Substitutions in a minibinder against Sclerotiniaceae cofilin

A phenylalanine near the start of a helix marked this site on cofilin, an actin-binding protein, here from the fungal family Sclerotiniaceae. A threonine, two methionines and a serine lay along the same helix, with a lysine on a nearby loop. All structures and binding outcomes described here were computed predictions, and none was measured in an assay.

Target sequence: MKLQKKIKWIVYKINDEGTKVVVDTSSESADWEPFREVLVNAKALNKNKTQGKGPRYAVYDFNYDLANGEGQRTKLTFISWSPDDASTFPKMMYASTKESFKRALSGLSGDELQANDEADLEENEMLKTVSKGTAALK

Starting binder, 94 residues: SEEERRELIEVVEDFAYFIEWLREQDEISAENAQIVFDGYREVASALRNGKKPSKKAIESIRELEKYIHEYLSRLGVSERERRYLLSVFNYVIN

Modelled complex:
Amino acid sequence: MKLQKKIKWIVYKINDEGTKVVVDTSSESADWEPFREVLVNAKALNKNKTQGKGPRYAVYDFNYDLANGEGQRTKLTFISWSPDDASTFPKMMYASTKESFKRALSGLSGDELQANDEADLEENEMLKTVSKGTAALK
Amino acid sequence: SEEERRELIEVVEDFAYFIEWLREQDEISAENAQIVFDGYREVASALRNGKKPSKKAIESIRELEKYIHEYLSRLGVSERERRYLLSVFNYVIN
């Protein structure tokens, strides 16, 4: 059972050619820190073909306990990572591709999280948003 | 300051590169892309030379901002995200 293929999160990137969205990294573990590190360390090509900080898309399967003790909920959530210190070109490219890519995905809860800095990647803040304040915070 | 001007030039050039990328994807006509590209290049040239962009160049940038704003809106990009991405245009006017 430990080899069960139940993906908890997937990070996607636009390829270097700028023509399609591909998988960057995925995990069967819900550990937050590895997920956060993939986003924080993400790179993309700038207009002069050098690498700098880059955006990503992610889908994260949030599983949380309700603060009122009435059980658990899951929400398959789309996250748009657009770091403030990334160059404008990759940010525009990801913003313009996002809705088309989201339509190709299935099972999303319908909510989207926008993250622009490391404070936005704080797990409890995202849980508050995803759960609309009902999650037991970690 | 010199650092602020350098940052503005970088952003203006990034927008021009984005428009070229849209043209390569057939998302904007070559004619419209050229008009937008020339407008951004004119502003970048003025900033590199330490000059204030002309009133015509500033008007062109405002029109280009509206164009990109409308384009992203047609793609479904939220107003919040559009304002975030286009906030740099506030610094073009000195």
């Amino acid at each position: 059972m430990k080899l069960q293929k139940k993906i908890k999160w997937i990070v996607y990137k636009i390829n270097d050619e700028g023509t399609k969205v591909v998988v960057d990294t995925s995990s069967e573990s819900a550990d937050w820190e590895p997920f956060r590190e993939v986003l924080v360390n993400a790179k993309a090509l700038n207009k002069n073909k050098t690498q700098g900080k880059g955006p990503r898309y992610a889908v994260y399967d949030f599983n949380y306990d309700l603060a009122n003790g009435e059980g658990q909920r899951t929400k398959l959530t789309f996250i748009s990572w657009s770091p403030d210190d990334a160059s404008t070109f990759p940010k525009m490219m990801y913003a313009s591709t996002k809705e088309s890519f989201k339509r190709a995905l299935s099972g999303l809860s319908g909510d989207e999280l926008q993250a622009n800095d490391e404070a936005d990647l704080e797990e409890n803040e995202m849980l508050k948003t995803v759960s609309k304040g009902t999650a037991a915070l970690k | 300051s010199e650092e602020e001007r350098r940052e503005l030039i970088e952003v203006v050039e990034d927008f021009a590169y984005f428009i070229e990328w849209l043209r390569e994807q057939d998302e904007i006509s070559a004619e419209n892309a050229q008009i937008v590209f020339d407008g951004y290049r004119e502003v970048a040239s003025a900033l590199r030379n330490g000059k204030k962009p002309s009133k015509k160049a500033i008007e062109s940038i405002r029109e280009l901002e509206k164009y990109i704003h409308e384009y992203l809106s047609r793609l479904g990009v939220s107003e919040r995200e559009r304002r975030y991405l286009l906030s740099v245009f506030n610094y073009v006017i000195n």

The binder's first helix lay against target Thr88, Phe89, Met92 and Met93 and reached the loop carrying Lys47. Its third helix touched target Ser96, and its fourth met target Asp84, Lys91, Met92 and Lys98. Every substitution was in the binder, and each mutant was built on and compared with the baseline, the best design up to that point.

E10A was predicted to make a poorer binder than the baseline. Binder Glu10, in the first helix, had formed a salt bridge with target Lys47. Alanine made no steady contact, and binder Asp14 also stopped packing against that lysine. Removing a polar partner of Lys47 probably accounted for the loss.

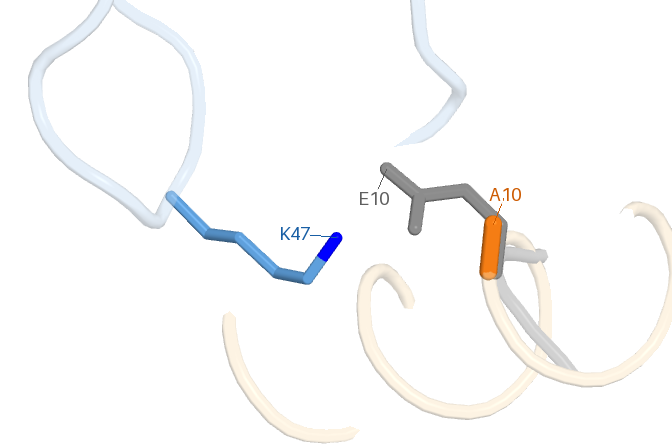
E10A beside target Lys47, with the old side chain in gray, the new one in orange and target residues in blue. Each close-up shows one of several predicted models, with close polar atoms joined by dashes; the text goes by what most predictions agree on, which may be fewer bonds.

The mutant with F18E and I68V was classed as strongly affinity-reducing in the prediction. Binder Phe18 had rested on target Phe89, Met92, Met93 and Ser96, while Ile68 in the third helix only grazed Met92. The mutant could not be placed reliably. A carboxylate on this greasy patch was the likelier cause, although the substitutions were not separated.

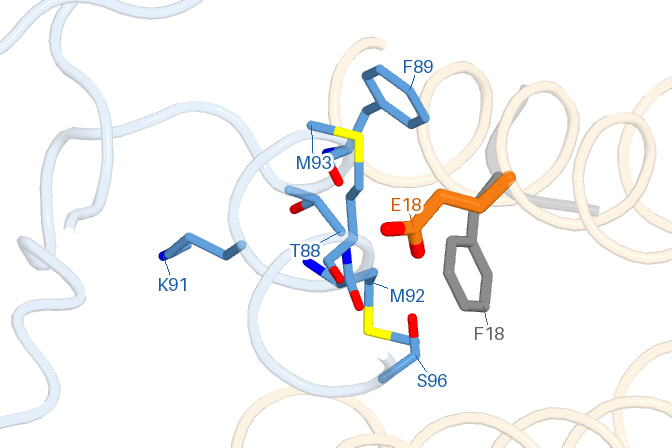
F18E overlaid on the baseline pose, near target Phe89, Met92, Met93 and Ser96.

In terms of predicted binding, E81R with Y84N was a step backward. In the fourth helix, binder Glu81 gave up a salt bridge to target Lys98, though also an unfavorable approach to Glu112; arginine instead hydrogen-bonded to target Ser82 and lay against Gln114. The shorter Asn84 lost the hydrogen bonds from binder Tyr84 to target Asp84 and Lys91. Either substitution could have been responsible.

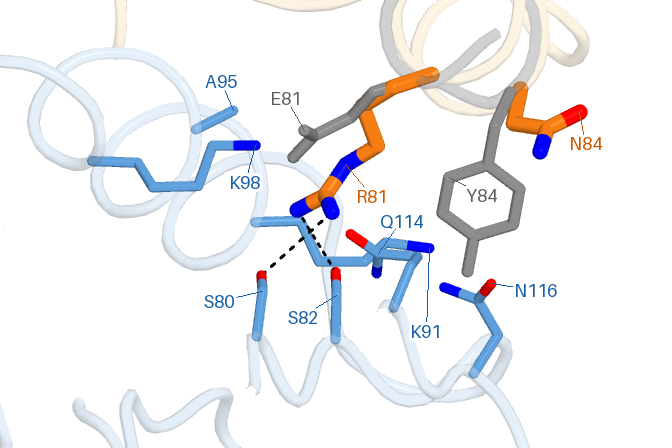
E81R and Y84N with target Ser82, Lys91, Lys98 and Gln114.

E10D was predicted to be on par with the baseline and was not kept. Aspartate preserved the salt bridge to target Lys47, suggesting that the flexible lysine could accommodate a shorter partner.

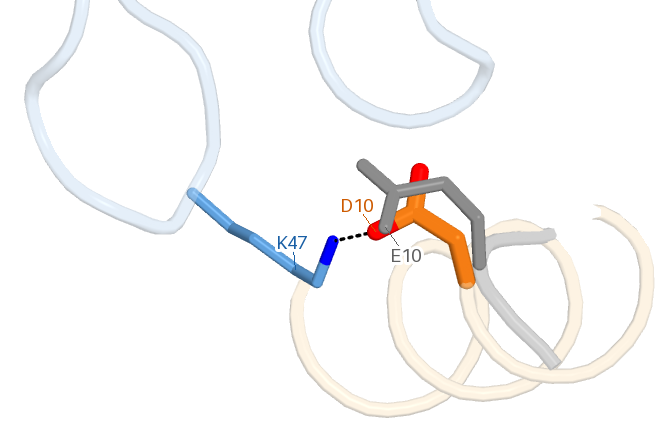
E10D beside target Lys47.

The Y17L mutant came out as affinity-reducing in the model. Leucine packed against target Lys47 and Phe89, as binder Tyr17 had, but binder Asp14 lost its packing and salt bridge with Lys47, while Glu13 gained a bridge to it. The broad ring may have helped to position the lysine.

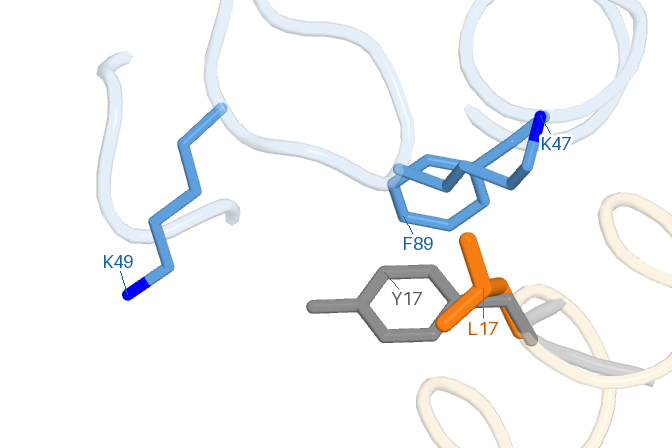
Y17L with target Lys47, Lys49 and Phe89.

For computed binding, D14L with F15Y was a large step backward. Binder Asp14 had paired with target Lys47 and hydrogen-bonded to the backbone of Thr88 and Phe89, while binder Phe15 lay on Thr88 and Met92. No dependable pose emerged. Aspartate suits the exposed backbone amides at the start of a helix, and leucine cannot bond to them, which offered a plausible explanation.

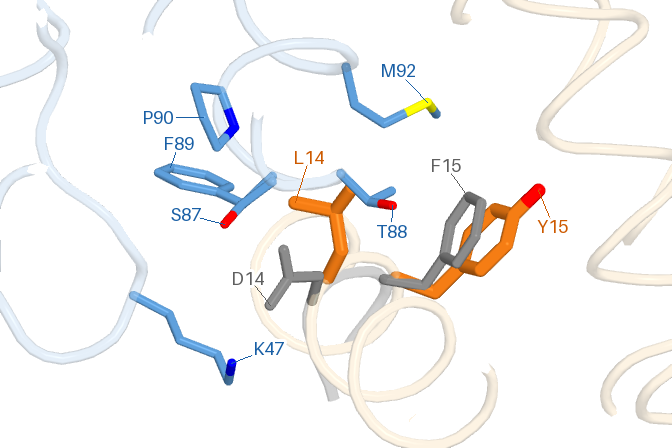
D14L and F15Y overlaid on the baseline pose, near target Lys47, Thr88, Phe89 and Met92.

E10N, Q25R and L75M together gave a better predicted binder, which became the baseline. Binder Asn10 replaced the salt bridge to target Lys47 with a hydrogen bond. Arg25, like the glutamine before it, only brushed target Gly18, and Met75 took over the leucine's packing on target Ser96. Binder Phe18 lost touch with Met93 and Ser96. These contacts did not explain the gain.

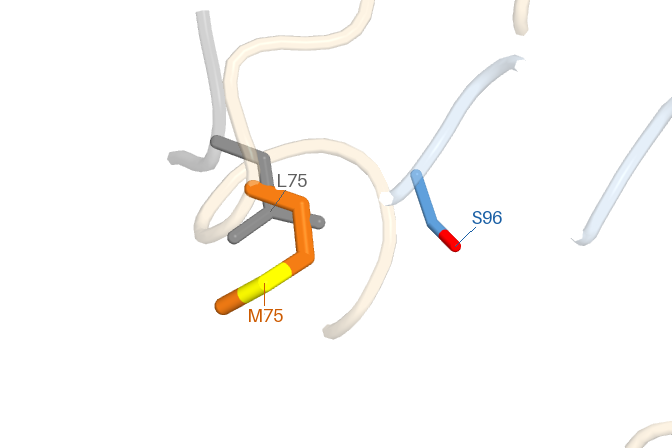
L75M beside target Ser96.

The mutant carrying Y17F, F18W and I68F was classed as lowering predicted affinity. Binder Phe17 still lay against target Lys47 and Phe89. Trp18 kept the packing on target Phe89 and Met92 and added hydrogen bonds to Ser96 and the Met92 backbone. However, binder Phe68 found no steady partner and Met75 came away from Ser96. The larger rings may have crowded their neighbors.

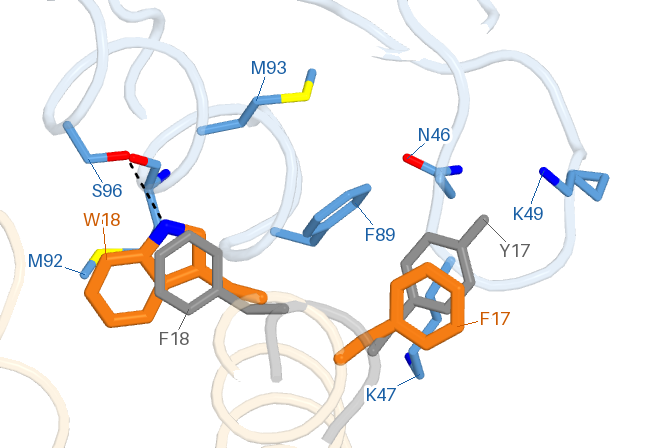
F18W and Y17F with target Lys47, Phe89, Met92 and Ser96.

In modelled binding, V11T was neither a gain nor a loss, and it was dropped. Threonine packed against target Thr88, which binder Val11 had only skimmed. Their similar size and branching may explain the indifference.

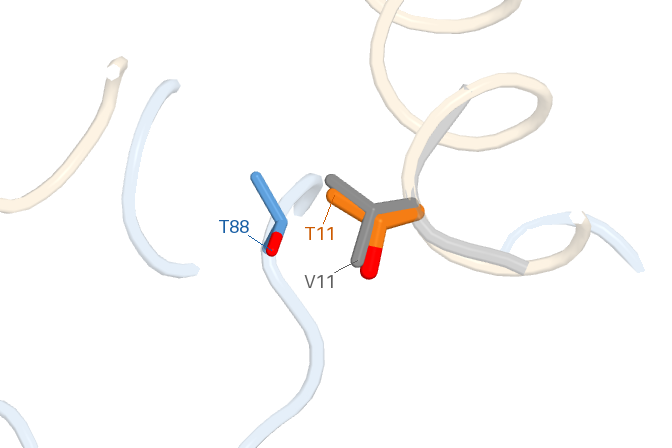
V11T beside target Thr88.

W21V with Y84E was expected to bind about as well as the baseline, which stayed in place. Binder Trp21 had covered target Phe89 and Met93 and hydrogen-bonded to the Gly18 backbone; valine retained only Phe89. Binder Glu84 lost the tyrosine's hydrogen bonds. Binder Phe18 now reached Met93 and Arg25 bonded to the Gly18 backbone, perhaps compensating for the tryptophan.

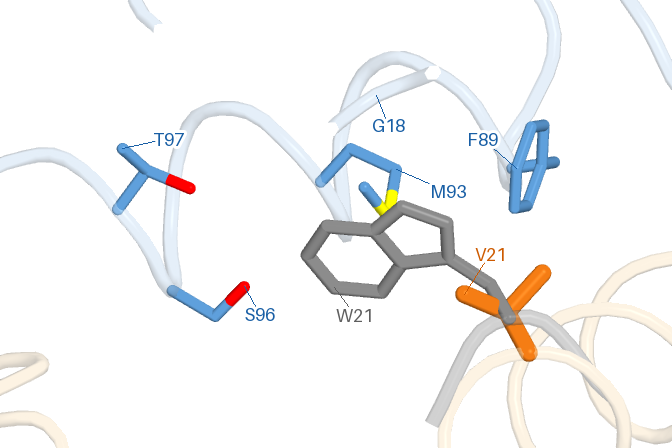
W21V with target Gly18, Phe89 and Met93.

The L85W mutant was classed as affinity-neutral in the prediction and was set aside. In the binder's fourth helix, tryptophan kept the leucine's contact with target Met92 and extended to Ala95. There was apparently room for bulk here, but little reward.

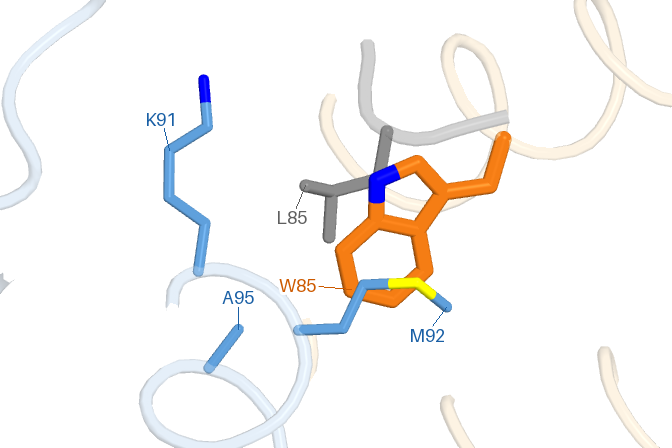
L85W with target Lys91, Met92 and Ala95.

In terms of predicted binding, N10D, E13M and F18V together were a major setback, and the mutant had no trustworthy pose. Binder Asn10 and Glu13 had contacted target Lys47, while Phe18 covered Phe89 and Met92. Since aspartate had been tolerated at position 10, suspicion fell on the other two, particularly the small valine replacing a central ring.

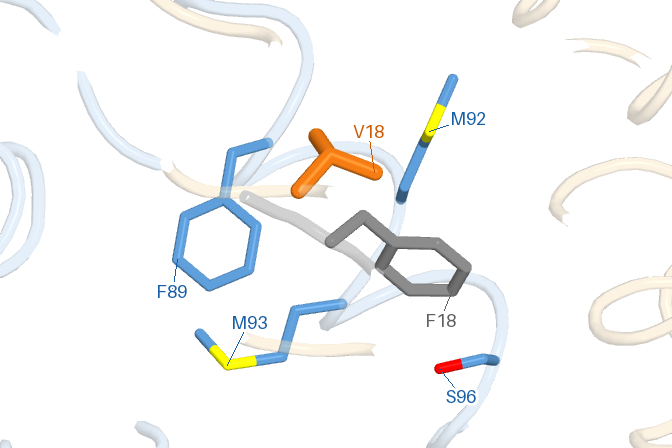
F18V with target Phe89, Met92, Met93 and Ser96.

Y71W, L72Y and L85Q made a poorer predicted binder, with a shifted pose. Binder Trp71 packed on target Ser96, which the tyrosine had hardly reached, but Tyr72 gave up the leucine's contact there and only grazed Met92. Binder Gln85 traded packing on Met92 for a hydrogen bond to target Thr88. The polar contact may have been a poor exchange for nonpolar cover, though no substitution was isolated.

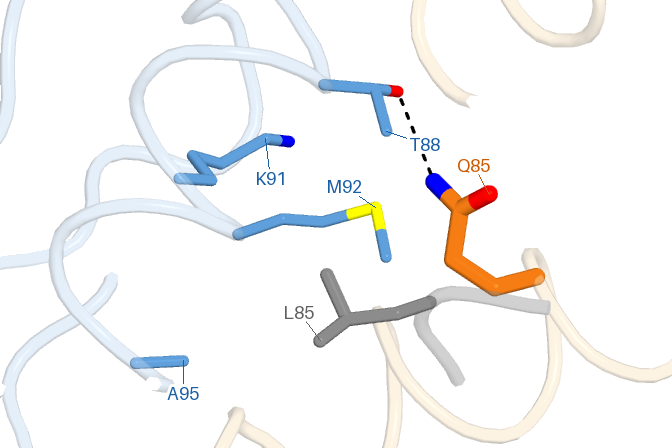
L85Q with target Thr88, Lys91, Met92 and Ala95.

The mutant with E13Y and W21S was predicted to be strongly affinity-reducing, and its placement was uncertain. Binder Glu13 had lain against target Lys47, and Trp21 against Phe89 and Met93. Serine would offer even less nonpolar surface than the tolerated valine, but the bulky Tyr13 could also have interfered.

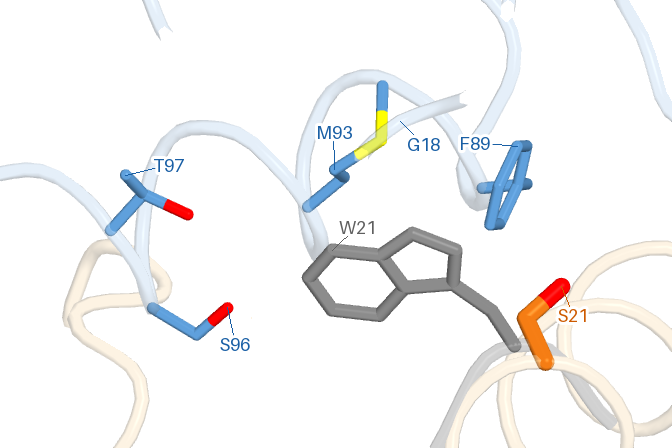
W21S overlaid on the baseline pose, near target Gly18, Phe89 and Met93.

For computed binding, E13I with F37L was an improvement, and both were carried forward. Binder Ile13 lost the glutamate's contact with target Lys47, and position 37, in the second helix, had no steady target contact before or after. Binder Asn10 and Asp14 also released Lys47, while Asp14 gained a hydrogen bond to target Asn46 and binder Tyr17 packed on Asn46 and Asn48. The benefit was probably indirect, through this new fit to the loop.

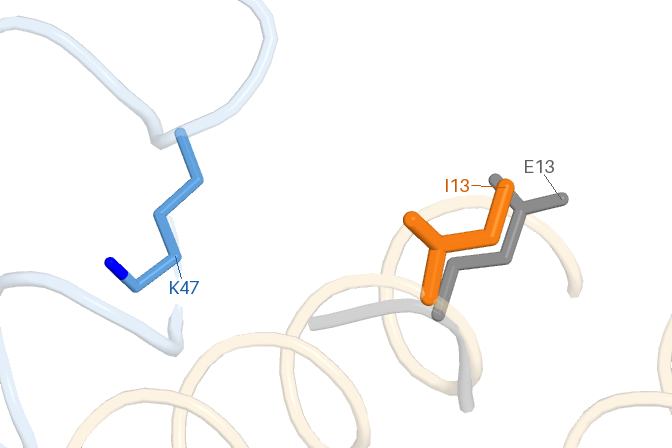
E13I beside target Lys47.

F15W, W21D and L72Q gave a far poorer predicted binder, with no reliable pose. Binder Phe15 had covered target Thr88 and Met92, Trp21 had covered Phe89 and Met93, and Leu72 had touched Ser96. Enlarging one contact while making the other two polar plausibly spoiled the nonpolar fit.

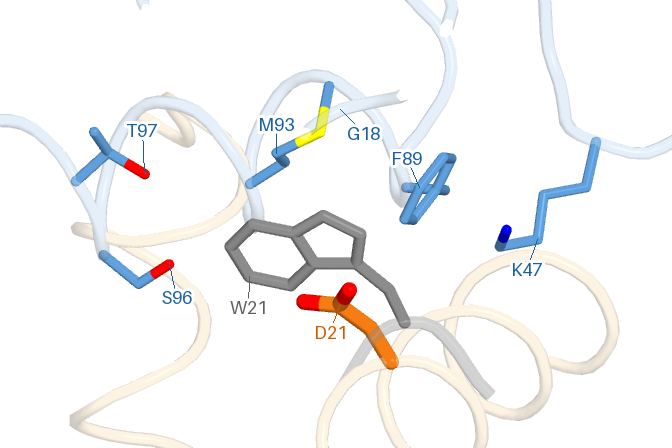
W21D overlaid on the baseline pose, near target Gly18, Phe89 and Met93.

The mutant with F15V and E24R was classed as sharply lowering modelled affinity. Binder Val15 lost target Met92 and scarcely reached Thr88, and binder Asp14 stopped packing on Thr88. Binder Glu24 had by then formed a salt bridge with target Lys47; arginine broke it and only brushed target Glu17. Both the lost ring and the reversed charge could have mattered.

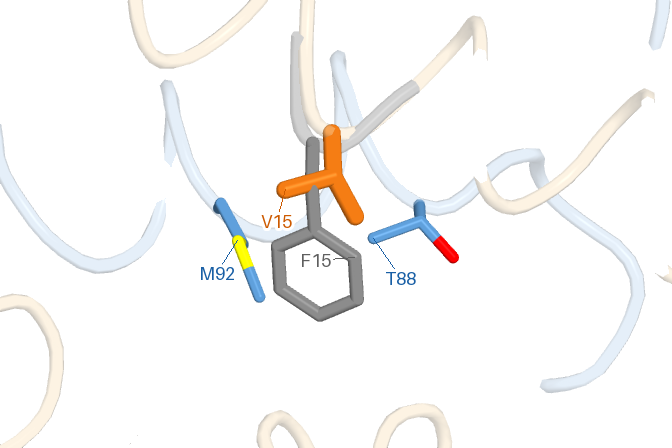
F15V with target Thr88 and Met92.

In predicted binding, W21I with D26G was a long step backward. Binder Ile21 still packed on target Phe89 and Met93 but could not hydrogen-bond to Gly18. Position 26, in a binder loop, had no steady target contact either way. The contacts of binder Asp14 and Tyr17 with target Asn46 and Asn48 disappeared. As valine had been tolerated at 21 on an earlier baseline, glycine's flexibility or the altered fit to the target loop may have contributed.

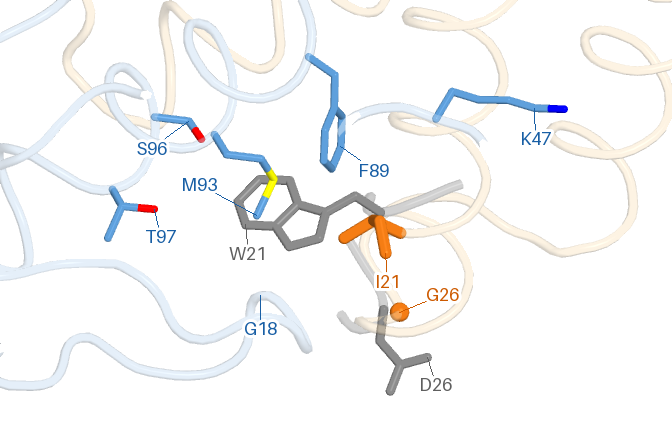
W21I and D26G with target Gly18, Lys47, Phe89 and Met93.

F15Y was predicted to make a better binder and was kept. Tyrosine preserved the ring's packing on target Thr88 and Met92, and binder Ile68 now packed on Met92 too. The hydroxyl showed no hydrogen bond to the target, so snugger packing was a possible reason. This also pointed to D14L as the trouble in the earlier pairing, although the baseline had since changed.

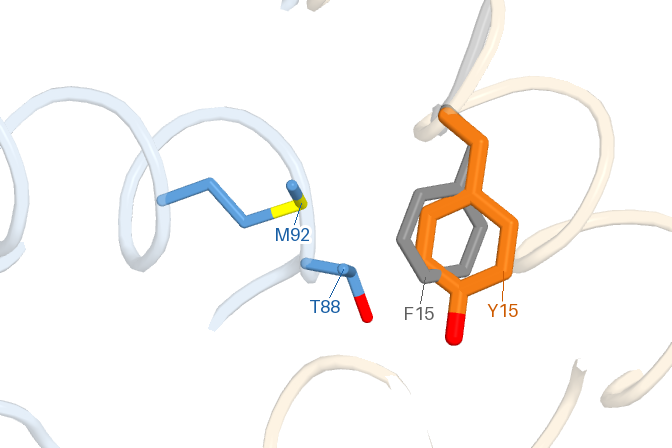
F15Y with target Thr88 and Met92.

The best design overall carried E10N, E13I, F15Y, Q25R, F37L and L75M. It was predicted to bind far better than the starting design, with a confidently modelled interface.

Final binder: SEEERRELINVVIDYAYFIEWLRERDEISAENAQIVLDGYREVASALRNGKKPSKKAIESIRELEKYIHEYLSRMGVSERERRYLLSVFNYVIN

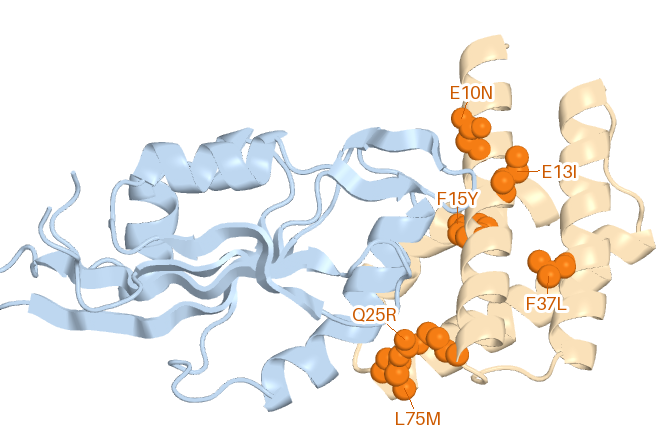
The final complex, with the target in pale blue, the binder in pale orange and side chains that differ from the start as orange spheres.

The predictions favored an aromatic face on the binder's first helix over target Thr88, Phe89, Met92 and Met93: tyrosine at 15, phenylalanine at 18 and tryptophan at 21, though the last was replaceable by valine in one mutant. They favored Asp14 against the backbone of target Thr88 and Phe89, and Tyr17 between Phe89 and the loop around Lys47. That lysine had an acidic partner in both the starting and final designs, ending with binder Glu24, but no particular salt bridge appeared indispensable. At the edges, nonpolar binder residues Ile68, Leu72, Met75 and Leu85 covered target Met92 and Ser96, while Tyr84 supplied hydrogen bonds that one mutant did without.

The predictions disfavored mutants with small or charged residues at binder positions 15 and 18, polar ones at 21, or leucine at 14 or 17. Most of these came with other substitutions, so the individual lessons remained inferences. Extra bulk or an added hydrogen bond did not reliably improve predicted binding.